The target was a STAS domain protein from Roseimaritima.

Target sequence: MATELSDRVEFSTLGSQLVAKLMDARIVSGRVATQIRERLTTALDRQGSAVRSVRIDLACVEMIGSAGLNELIGFRTRARGQGMTVELTDAQPQVREVLIMTRLDRVFDVPDVFHEEDQTS

Starting minibinder sequence: PRRRVRRMDIDGFRITVEVDEDGNITVRIRDEDGNEVTARYRLGDDVLIAILRFLEAFLYYIFKDDDDEEERIRIALKILREVARFLYENDDD

The two are predicted to dock like this:
């Protein structure tokens, strides 16, 4: 386990899925966003071929700006380059709104924004 | 295709968004002191994040030495919400 930086992302594995829980309530600075992306990337690269998908758990995140969004996109690009899917889960309402309005819920391979308004189409 | 323009006043900023018939997007933001910037985009998968970055950069410039980074992003997101609503409100028509 990483020491100091493990406080930003908590990792676990569920079958062939790497689960990454983001621990920061606010992902608004470039520094925080970069450190999160670095943790995600290190964990992904360590998994090798055992991991087929990554779930990024956003339950603790209360606010995210362009820096955080861009680093998530960069991580997704890397994961896709390795043949893996990335989904974002458990977003709080305001963060979910940001993901929807920026259309990132459609860019990640499994836009799992299942809620009572789940629509076909 | 139709050209569309929307003006918004949000938190002391005037934002003008134009989408021309070719899908080119022009975003202008002006504060109460007359500082104004304009950026141009093509409609695409990442255009809203690019606009968000543009808004954050402008607000950072306006607030400079203010360490209230959260407030700048909150304002940028408020503006982005209305810009996104405008950009995509007619795609269903």
């Amino acid at each position: 386990m990483a020491t100091e930086l493990s406080d930003r992302v908590e990792f676990s594995t569920l079958g062939s899925q790497l689960v990454a829980k983001l621990m920061d309530a606010r992902i608004v600075s470039g520094r925080v966003a970069t450190q999160i992306r670095e943790r995600l990337t290190t964990a992904l690269d360590r998994q090798g071929s055992a991991v087929r998908s990554v779930r990024i758990d956003l339950a603790c995140v209360e606010m995210i700006g362009s820096a955080g969004l861009n680093e998530l996109i960069g991580f997704r690009t890397r994961a896709r380059g390795q043949g893996m899917t990335v989904e974002l889960t458990d977003a709080q309402p305001q963060v979910r709104e940001v993901l929807i309005m920026t259309r990132l819920d459609r860019v990640f391979d499994v836009p799992d924004v299942f809620h009572e308004e789940d629509q076909t189409s | 295709p139709r050209r569309r323009v929307r003006r918004m006043d949000i938190d002391g900023f005037r934002i003008t968004v134009e989408v021309d018939e070719d899908g080119n997007i022009t975003v202008r933001i002006r504060d109460e002191d007359g500082n104004e910037v304009t950026a141009r985009y093509r409609l695409g998968d990442d255009v809203l994040i690019a606009i968000l970055r543009f808004l954050e950069a402008f607000l950072y410039y306006i607030f400079k030495d203010d360490d209230d980074e959260e407030e700048r992003i909150r304002i940028a997101l408020k503006i982005l919400r209305e810009v996104a609503r405008f950009l995509y409100e007619n795609d269903d028509d």

All structures and binding effects described here were predicted by computation, and none was measured.

Trial 1 introduced R53I and E56F, and this form was predicted to perform far worse than the starting design. Binder Glu56 had hydrogen-bonded to the backbone and side chain of target Ser66, while binder Arg53 only grazed target Ser66 and Asn70. No reliable complex emerged, plausibly because phenylalanine cannot form those hydrogen bonds.

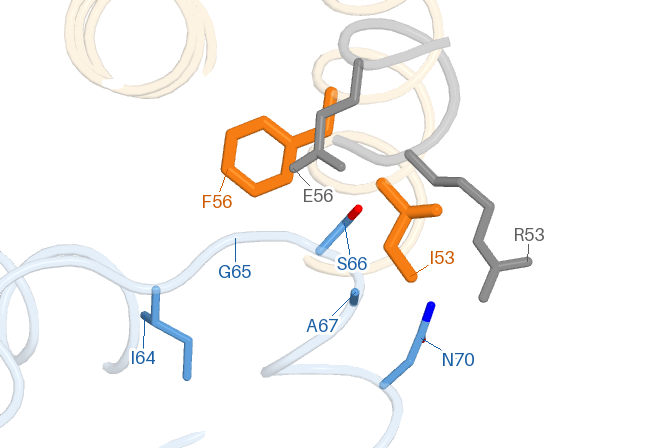
E56F and R53I near target Ser66 and Asn70, with old side chains in gray, new ones in orange and target residues in blue. The close-ups each come from a single predicted structure, whose polar contacts are dashed; some don't hold up in repeat predictions, and the text doesn't count them.

Trial 2 tested E56Q and E70V, which lowered the computed affinity. Binder Gln56 kept the hydrogen bonds to target Ser66. Binder Val70 still lay against target Arg26 and Met63 but lacked the glutamate's salt bridge to Arg26, the likelier source of the loss.

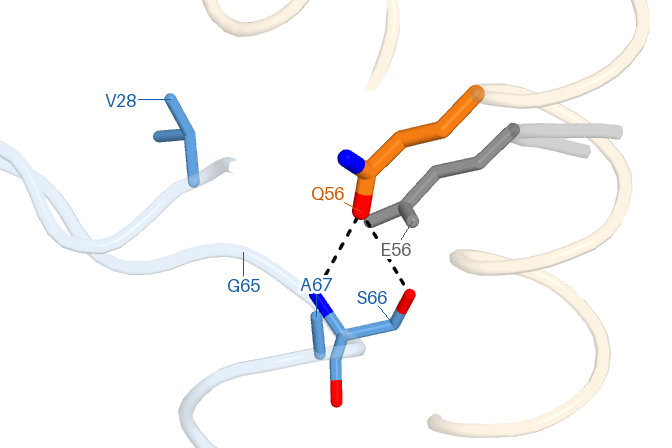
E56Q beside target Gly65, Ser66 and Ala67.

In trial 3, the L52N and I73L variant had a far weaker predicted bond with the target. Binder Leu52 had rested on target Ser66, and binder Ile73 on target Val28, Met63 and Gly65. The variant could not be placed with confidence; added polarity at one position or altered branching at the other may have spoiled the fit.

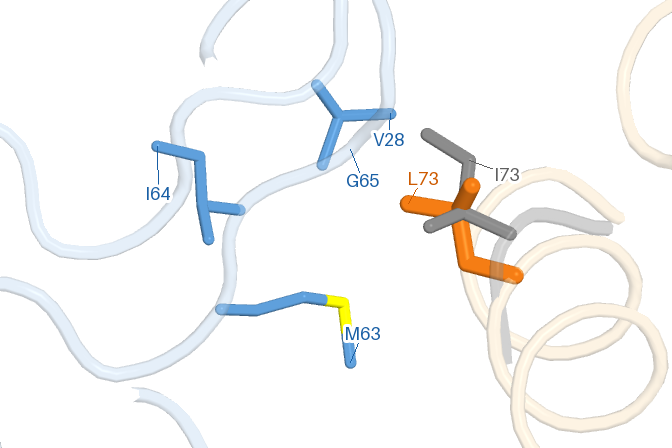
Binder I73L among target Val28, Met63 and Gly65.

Once trial 4 introduced R53K, E56H and E70Q, the modelled interaction weakened sharply. No dependable arrangement was found. Lysine preserved the charge at binder position 53, so suspicion fell on losing the glutamates that had engaged target Ser66 and Arg26.

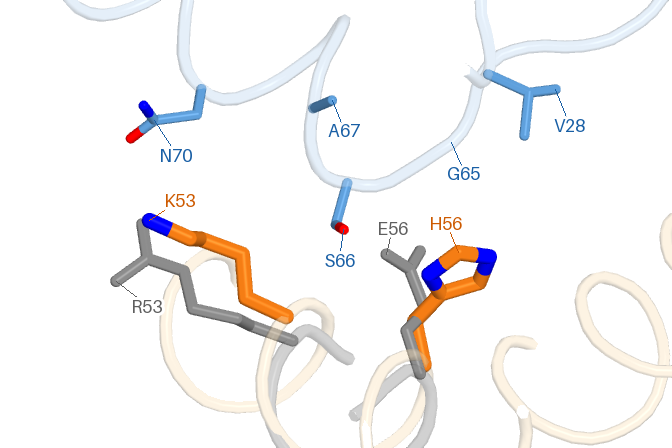
E56H and R53K near target Ser66 and Asn70.

Following I49Y and E69W in trial 5, the binder was expected to bind much less tightly. Binder Ile49 had nestled against target Leu69, Ile73, Thr102 and Leu104, and binder Glu69 had touched target Val28. The bulky rings may have crowded these sites, although the complex was too uncertain to show it.

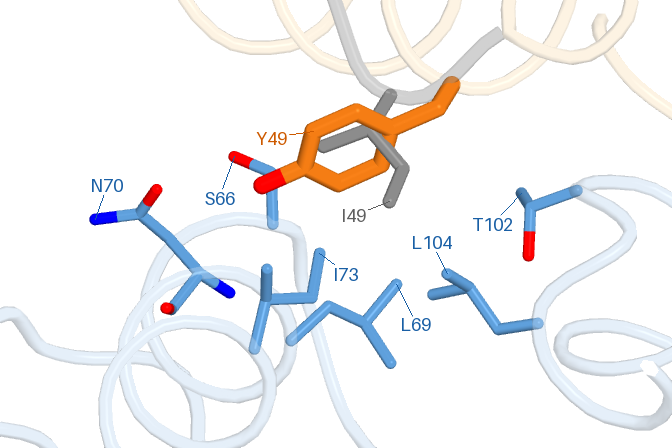
I49Y facing target Leu69, Ile73, Thr102 and Leu104.

The E69N and I73G form of trial 6 performed far worse in the model than the best design so far, still the starting sequence. Both original residues had contacted target Val28. No convincing binding mode remained, perhaps because glycine removes a hydrophobic side chain and tends to destabilize helices.

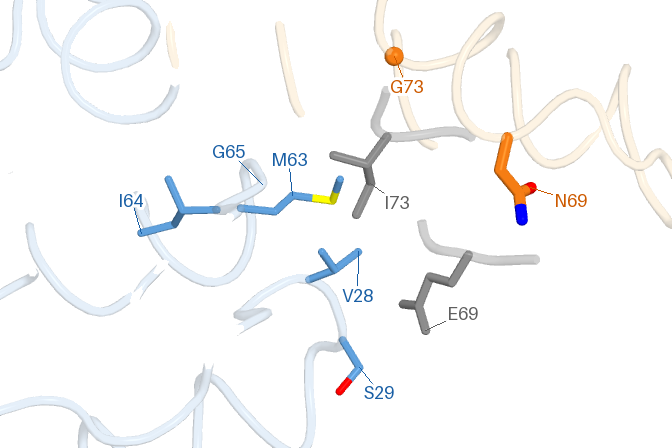
Binder I73G and E69N beside target Val28, Ser29 and Met63.

Trial 7 combined L52Q, E56Q and L77V, which greatly lowered affinity in silico. The binder's placement became uncertain. Since Gln56 had kept its hydrogen bonds in trial 2, losing the leucines that met target Ser66 and Val98 probably contributed.

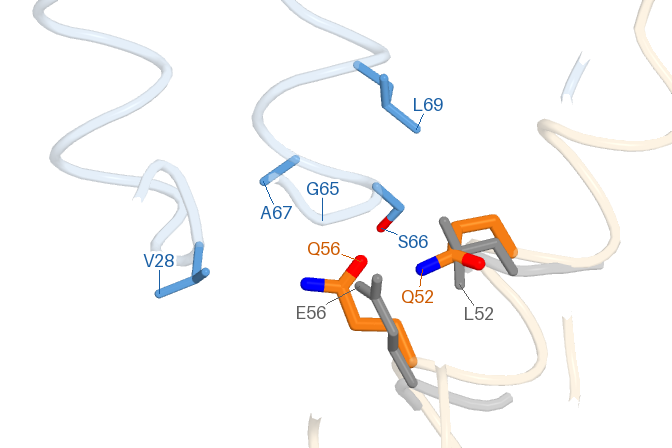
L52Q and E56Q near target Ser66 and Leu69, with the variant laid onto the earlier design's pose.

With R53L and E56R in trial 8, the predicted bond was far weaker than in the best design so far. No trustworthy complex resulted. At binder position 56, a long, positive hydrogen-bond donor had replaced an acceptor, presumably a poor match for target Ser66.

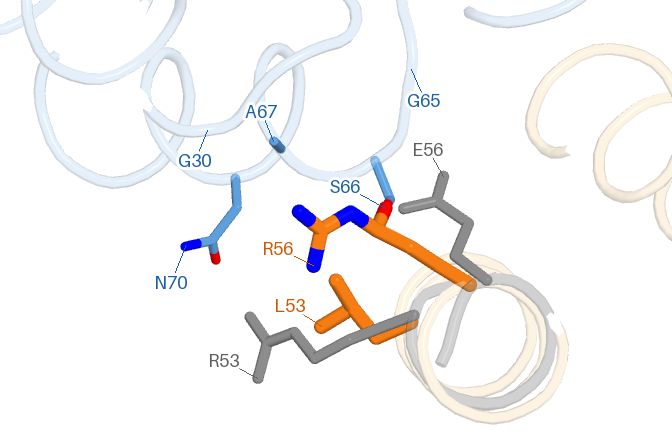
E56R and R53L near target Gly65, Ser66 and Asn70.

Once E56P and E69L were introduced in trial 9, the computed interaction weakened greatly. The binder had no well-defined position on the target. Proline could not reproduce the glutamate's bonds to target Ser66 and may also have distorted the binder's first helix.

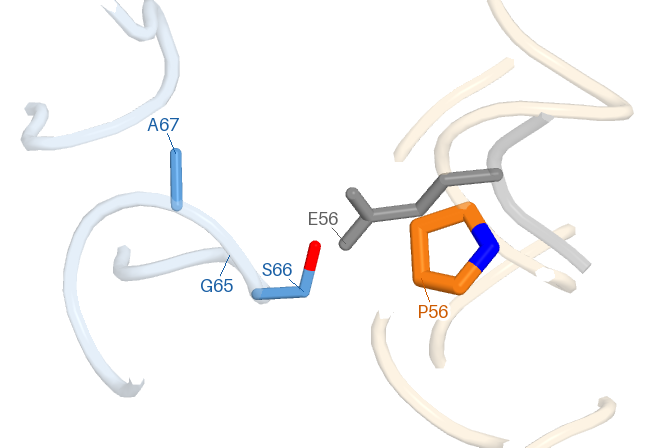
E56P by target Gly65, Ser66 and Ala67, with the variant superimposed on the earlier design's pose.

Following E56K and E70K in trial 10, the binder was predicted to hold the target far less tightly. The geometry was unresolved, but these charge reversals removed the acceptor facing target Ser66 and would be expected to repel target Arg26.

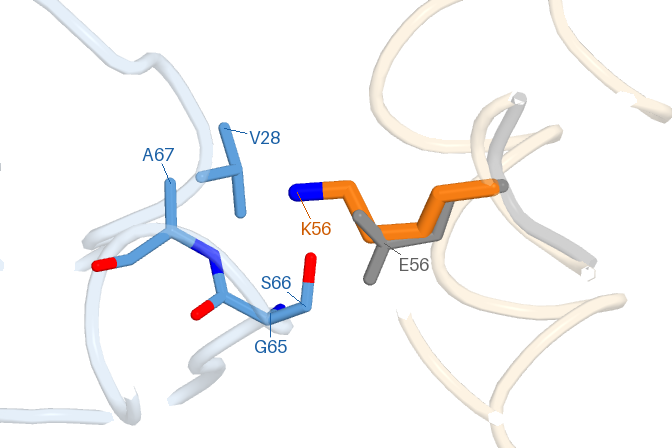
E56K near target Val28 and Ser66, with the variant overlaid on the earlier design's pose.

Trial 11 made T26V and D91E, a form predicted to perform better than the best design so far. In a binder loop, Asp91 had made no lasting target contact, whereas the longer Glu91 reached a salt bridge with target Arg103. Binder position 26, on the third strand, had no persistent contact before or after. The bridge was a plausible explanation, though not isolated, and both substitutions were carried forward.

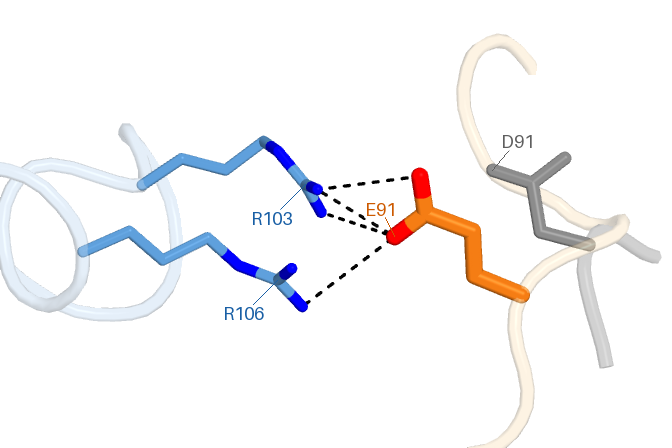
D91E with target Arg103 and Arg106.

In trial 12, L77I and R81M sharply lowered computed affinity relative to that new best. On the binder's second helix, Ile77 still touched target Val98, while Met81 lay against target Glu97 and Met101 without the arginine's salt bridge to Glu97. Binder Ala84 gained contact with target Met101, but binder Leu48, Glu70 and Ile73 lost theirs with target Arg103, Met63 and Gly65, respectively, suggesting a wider shift.

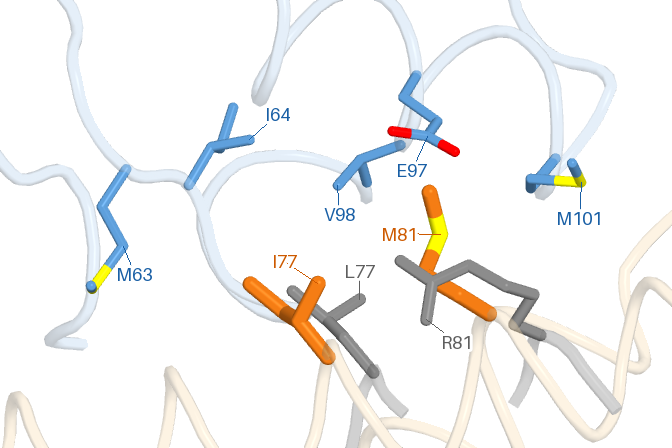
R81M and L77I opposite target Glu97, Val98 and Met101.

In the E56M and I73M variant of trial 13, the modelled bond was much weaker. No credible complex was obtained. Methionine at binder position 56 was unlikely to replace the hydrogen bonds to target Ser66, and at 73 it may have been too long for the surface around target Val28.

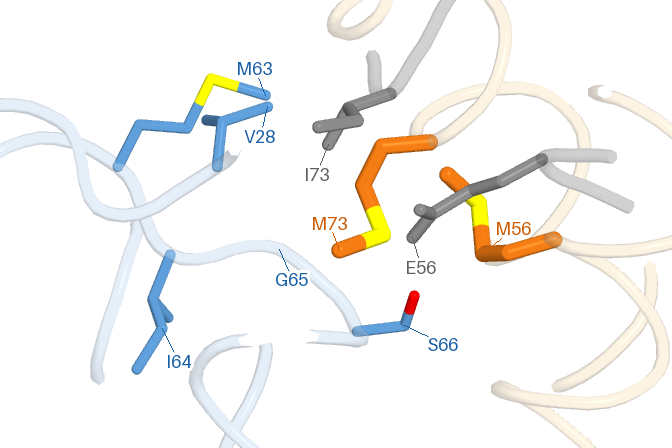
Binder I73M and E56M near target Val28, Met63 and Ser66.

Once trial 14 introduced I49Y and L77V, the predicted interaction weakened. Binder Tyr49 gained hydrogen bonds to the backbone of target Ser66 and Asn70 but gave up target Leu104, while binder Val77 stayed on target Val98. Binder Leu48 moved from target Thr102 and Arg103 to Met101. The new bonds apparently did not repay the altered packing.

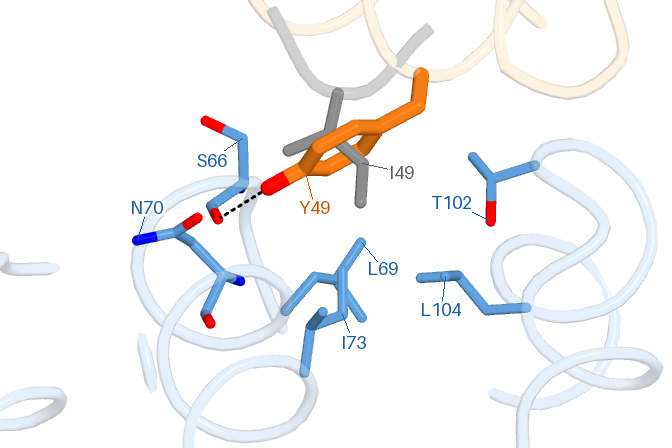
I49Y among target Ser66, Leu69, Asn70 and Thr102.

Following D46G, R53E and I73V in trial 15, the binder was expected to bind more tightly. Binder position 46 still made no stable target contact, and Glu53, like the arginine, only brushed target Ser66 and Asn70. The smaller binder Val73 kept target Val28 and Met63 but left Gly65, and binder Arg74 settled against target Met63. These contacts did not clearly explain the gain. All three substitutions were kept.

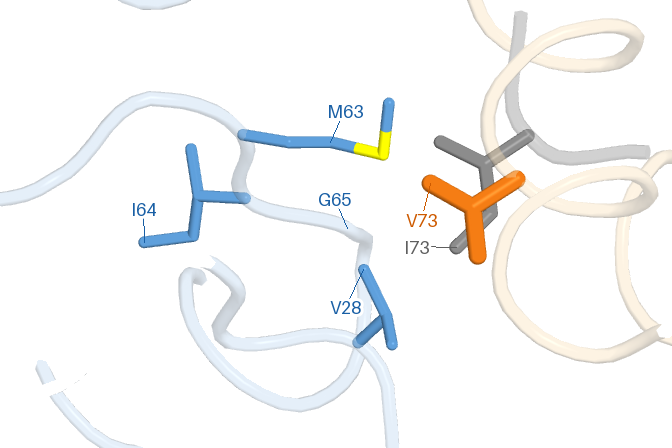
Binder I73V beside target Val28, Met63 and Gly65.

The L77I and A84R form of trial 16 was predicted to perform worse than the best design so far. Binder Ile77 and Arg84 retained contact with target Val98 and Met101, respectively, but the arginine brought positive charge close to target Arg103. Repulsion may have contributed, as may the β-branched isoleucine, which suits a helix less well than leucine.

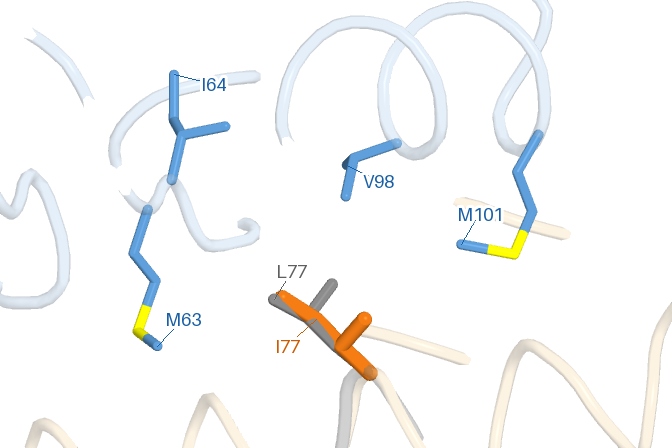
L77I near target Val98 and Met101.

Trial 17 tested D20S and I49L, which raised affinity in silico. Binder Ile49 had by then touched only target Thr102 and Leu104, whereas Leu49 met Ser66, Leu69 and Thr102. Binder Leu48 also gained contact with target Met101, and binder Glu53 hydrogen-bonded to target Asn70. Binder position 20, on the second strand, had no steady contact in either form. Leucine may have seated the first helix better, though its effect was not isolated. Both substitutions were retained.

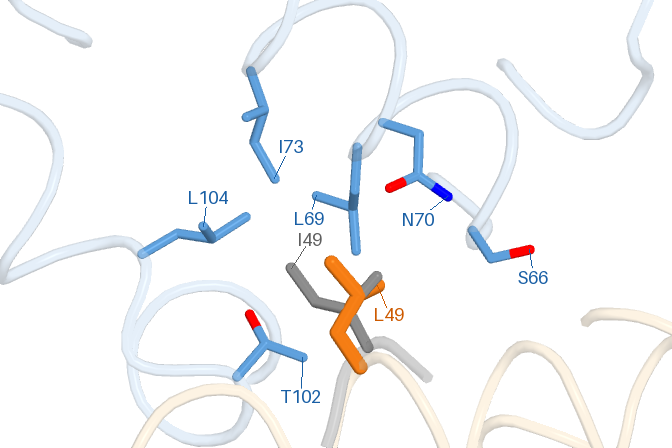
I49L among target Ser66, Leu69, Thr102 and Leu104.

The best design overall carried D20S, T26V, D46G, I49L, R53E, I73V and D91E, and was predicted to bind far better than the start, with a confidently modelled interface.

Final sequence: PRRRVRRMDIDGFRITVEVSEDGNIVVRIRDEDGNEVTARYRLGDGVLLAILEFLEAFLYYIFKDDDDEEERVRIALKILREVARFLYENEDD

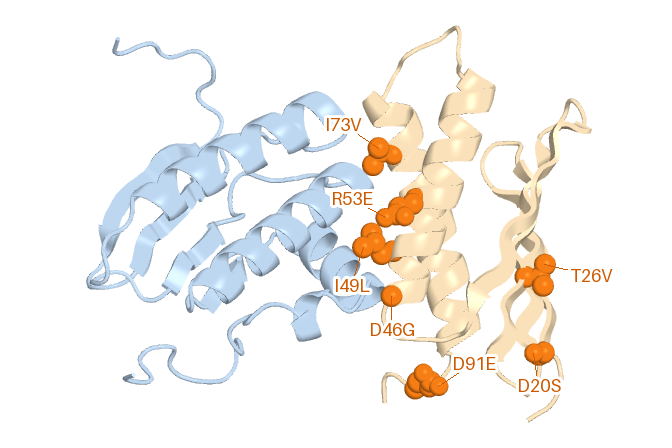
The whole final complex, with the target in pale blue, the binder in pale orange and side chains that differ from the start as orange spheres.

Against this target, the predictions favored two helices combining aliphatic packing with well-placed polar groups. On the binder's first helix, this meant Glu56 hydrogen-bonding to target Ser66, Glu53 reaching target Asn70, and leucines at 48, 49 and 52 covering target Ser66, Leu69, Met101 and Thr102. On the second, it meant a compact Val73 against target Val28 and Met63 and Leu77 against target Val98, flanked by salt bridges from binder Glu70 to target Arg26 and from binder Arg81 to target Glu97. Acidic loop residues appeared to suit target Arg103 and Arg106, although in the final complex binder Asp45 engaged them and the Glu91 bridge was no longer seen.

The predictions disfavored every variant that replaced binder Glu56, Glu69, Glu70 or Arg81, made position 52 polar, or placed tyrosine at 49, a β-branched residue at 77, arginine at 84, or glycine, leucine or methionine at 73. Because substitutions always came in combination, each single-position preference remained an inference.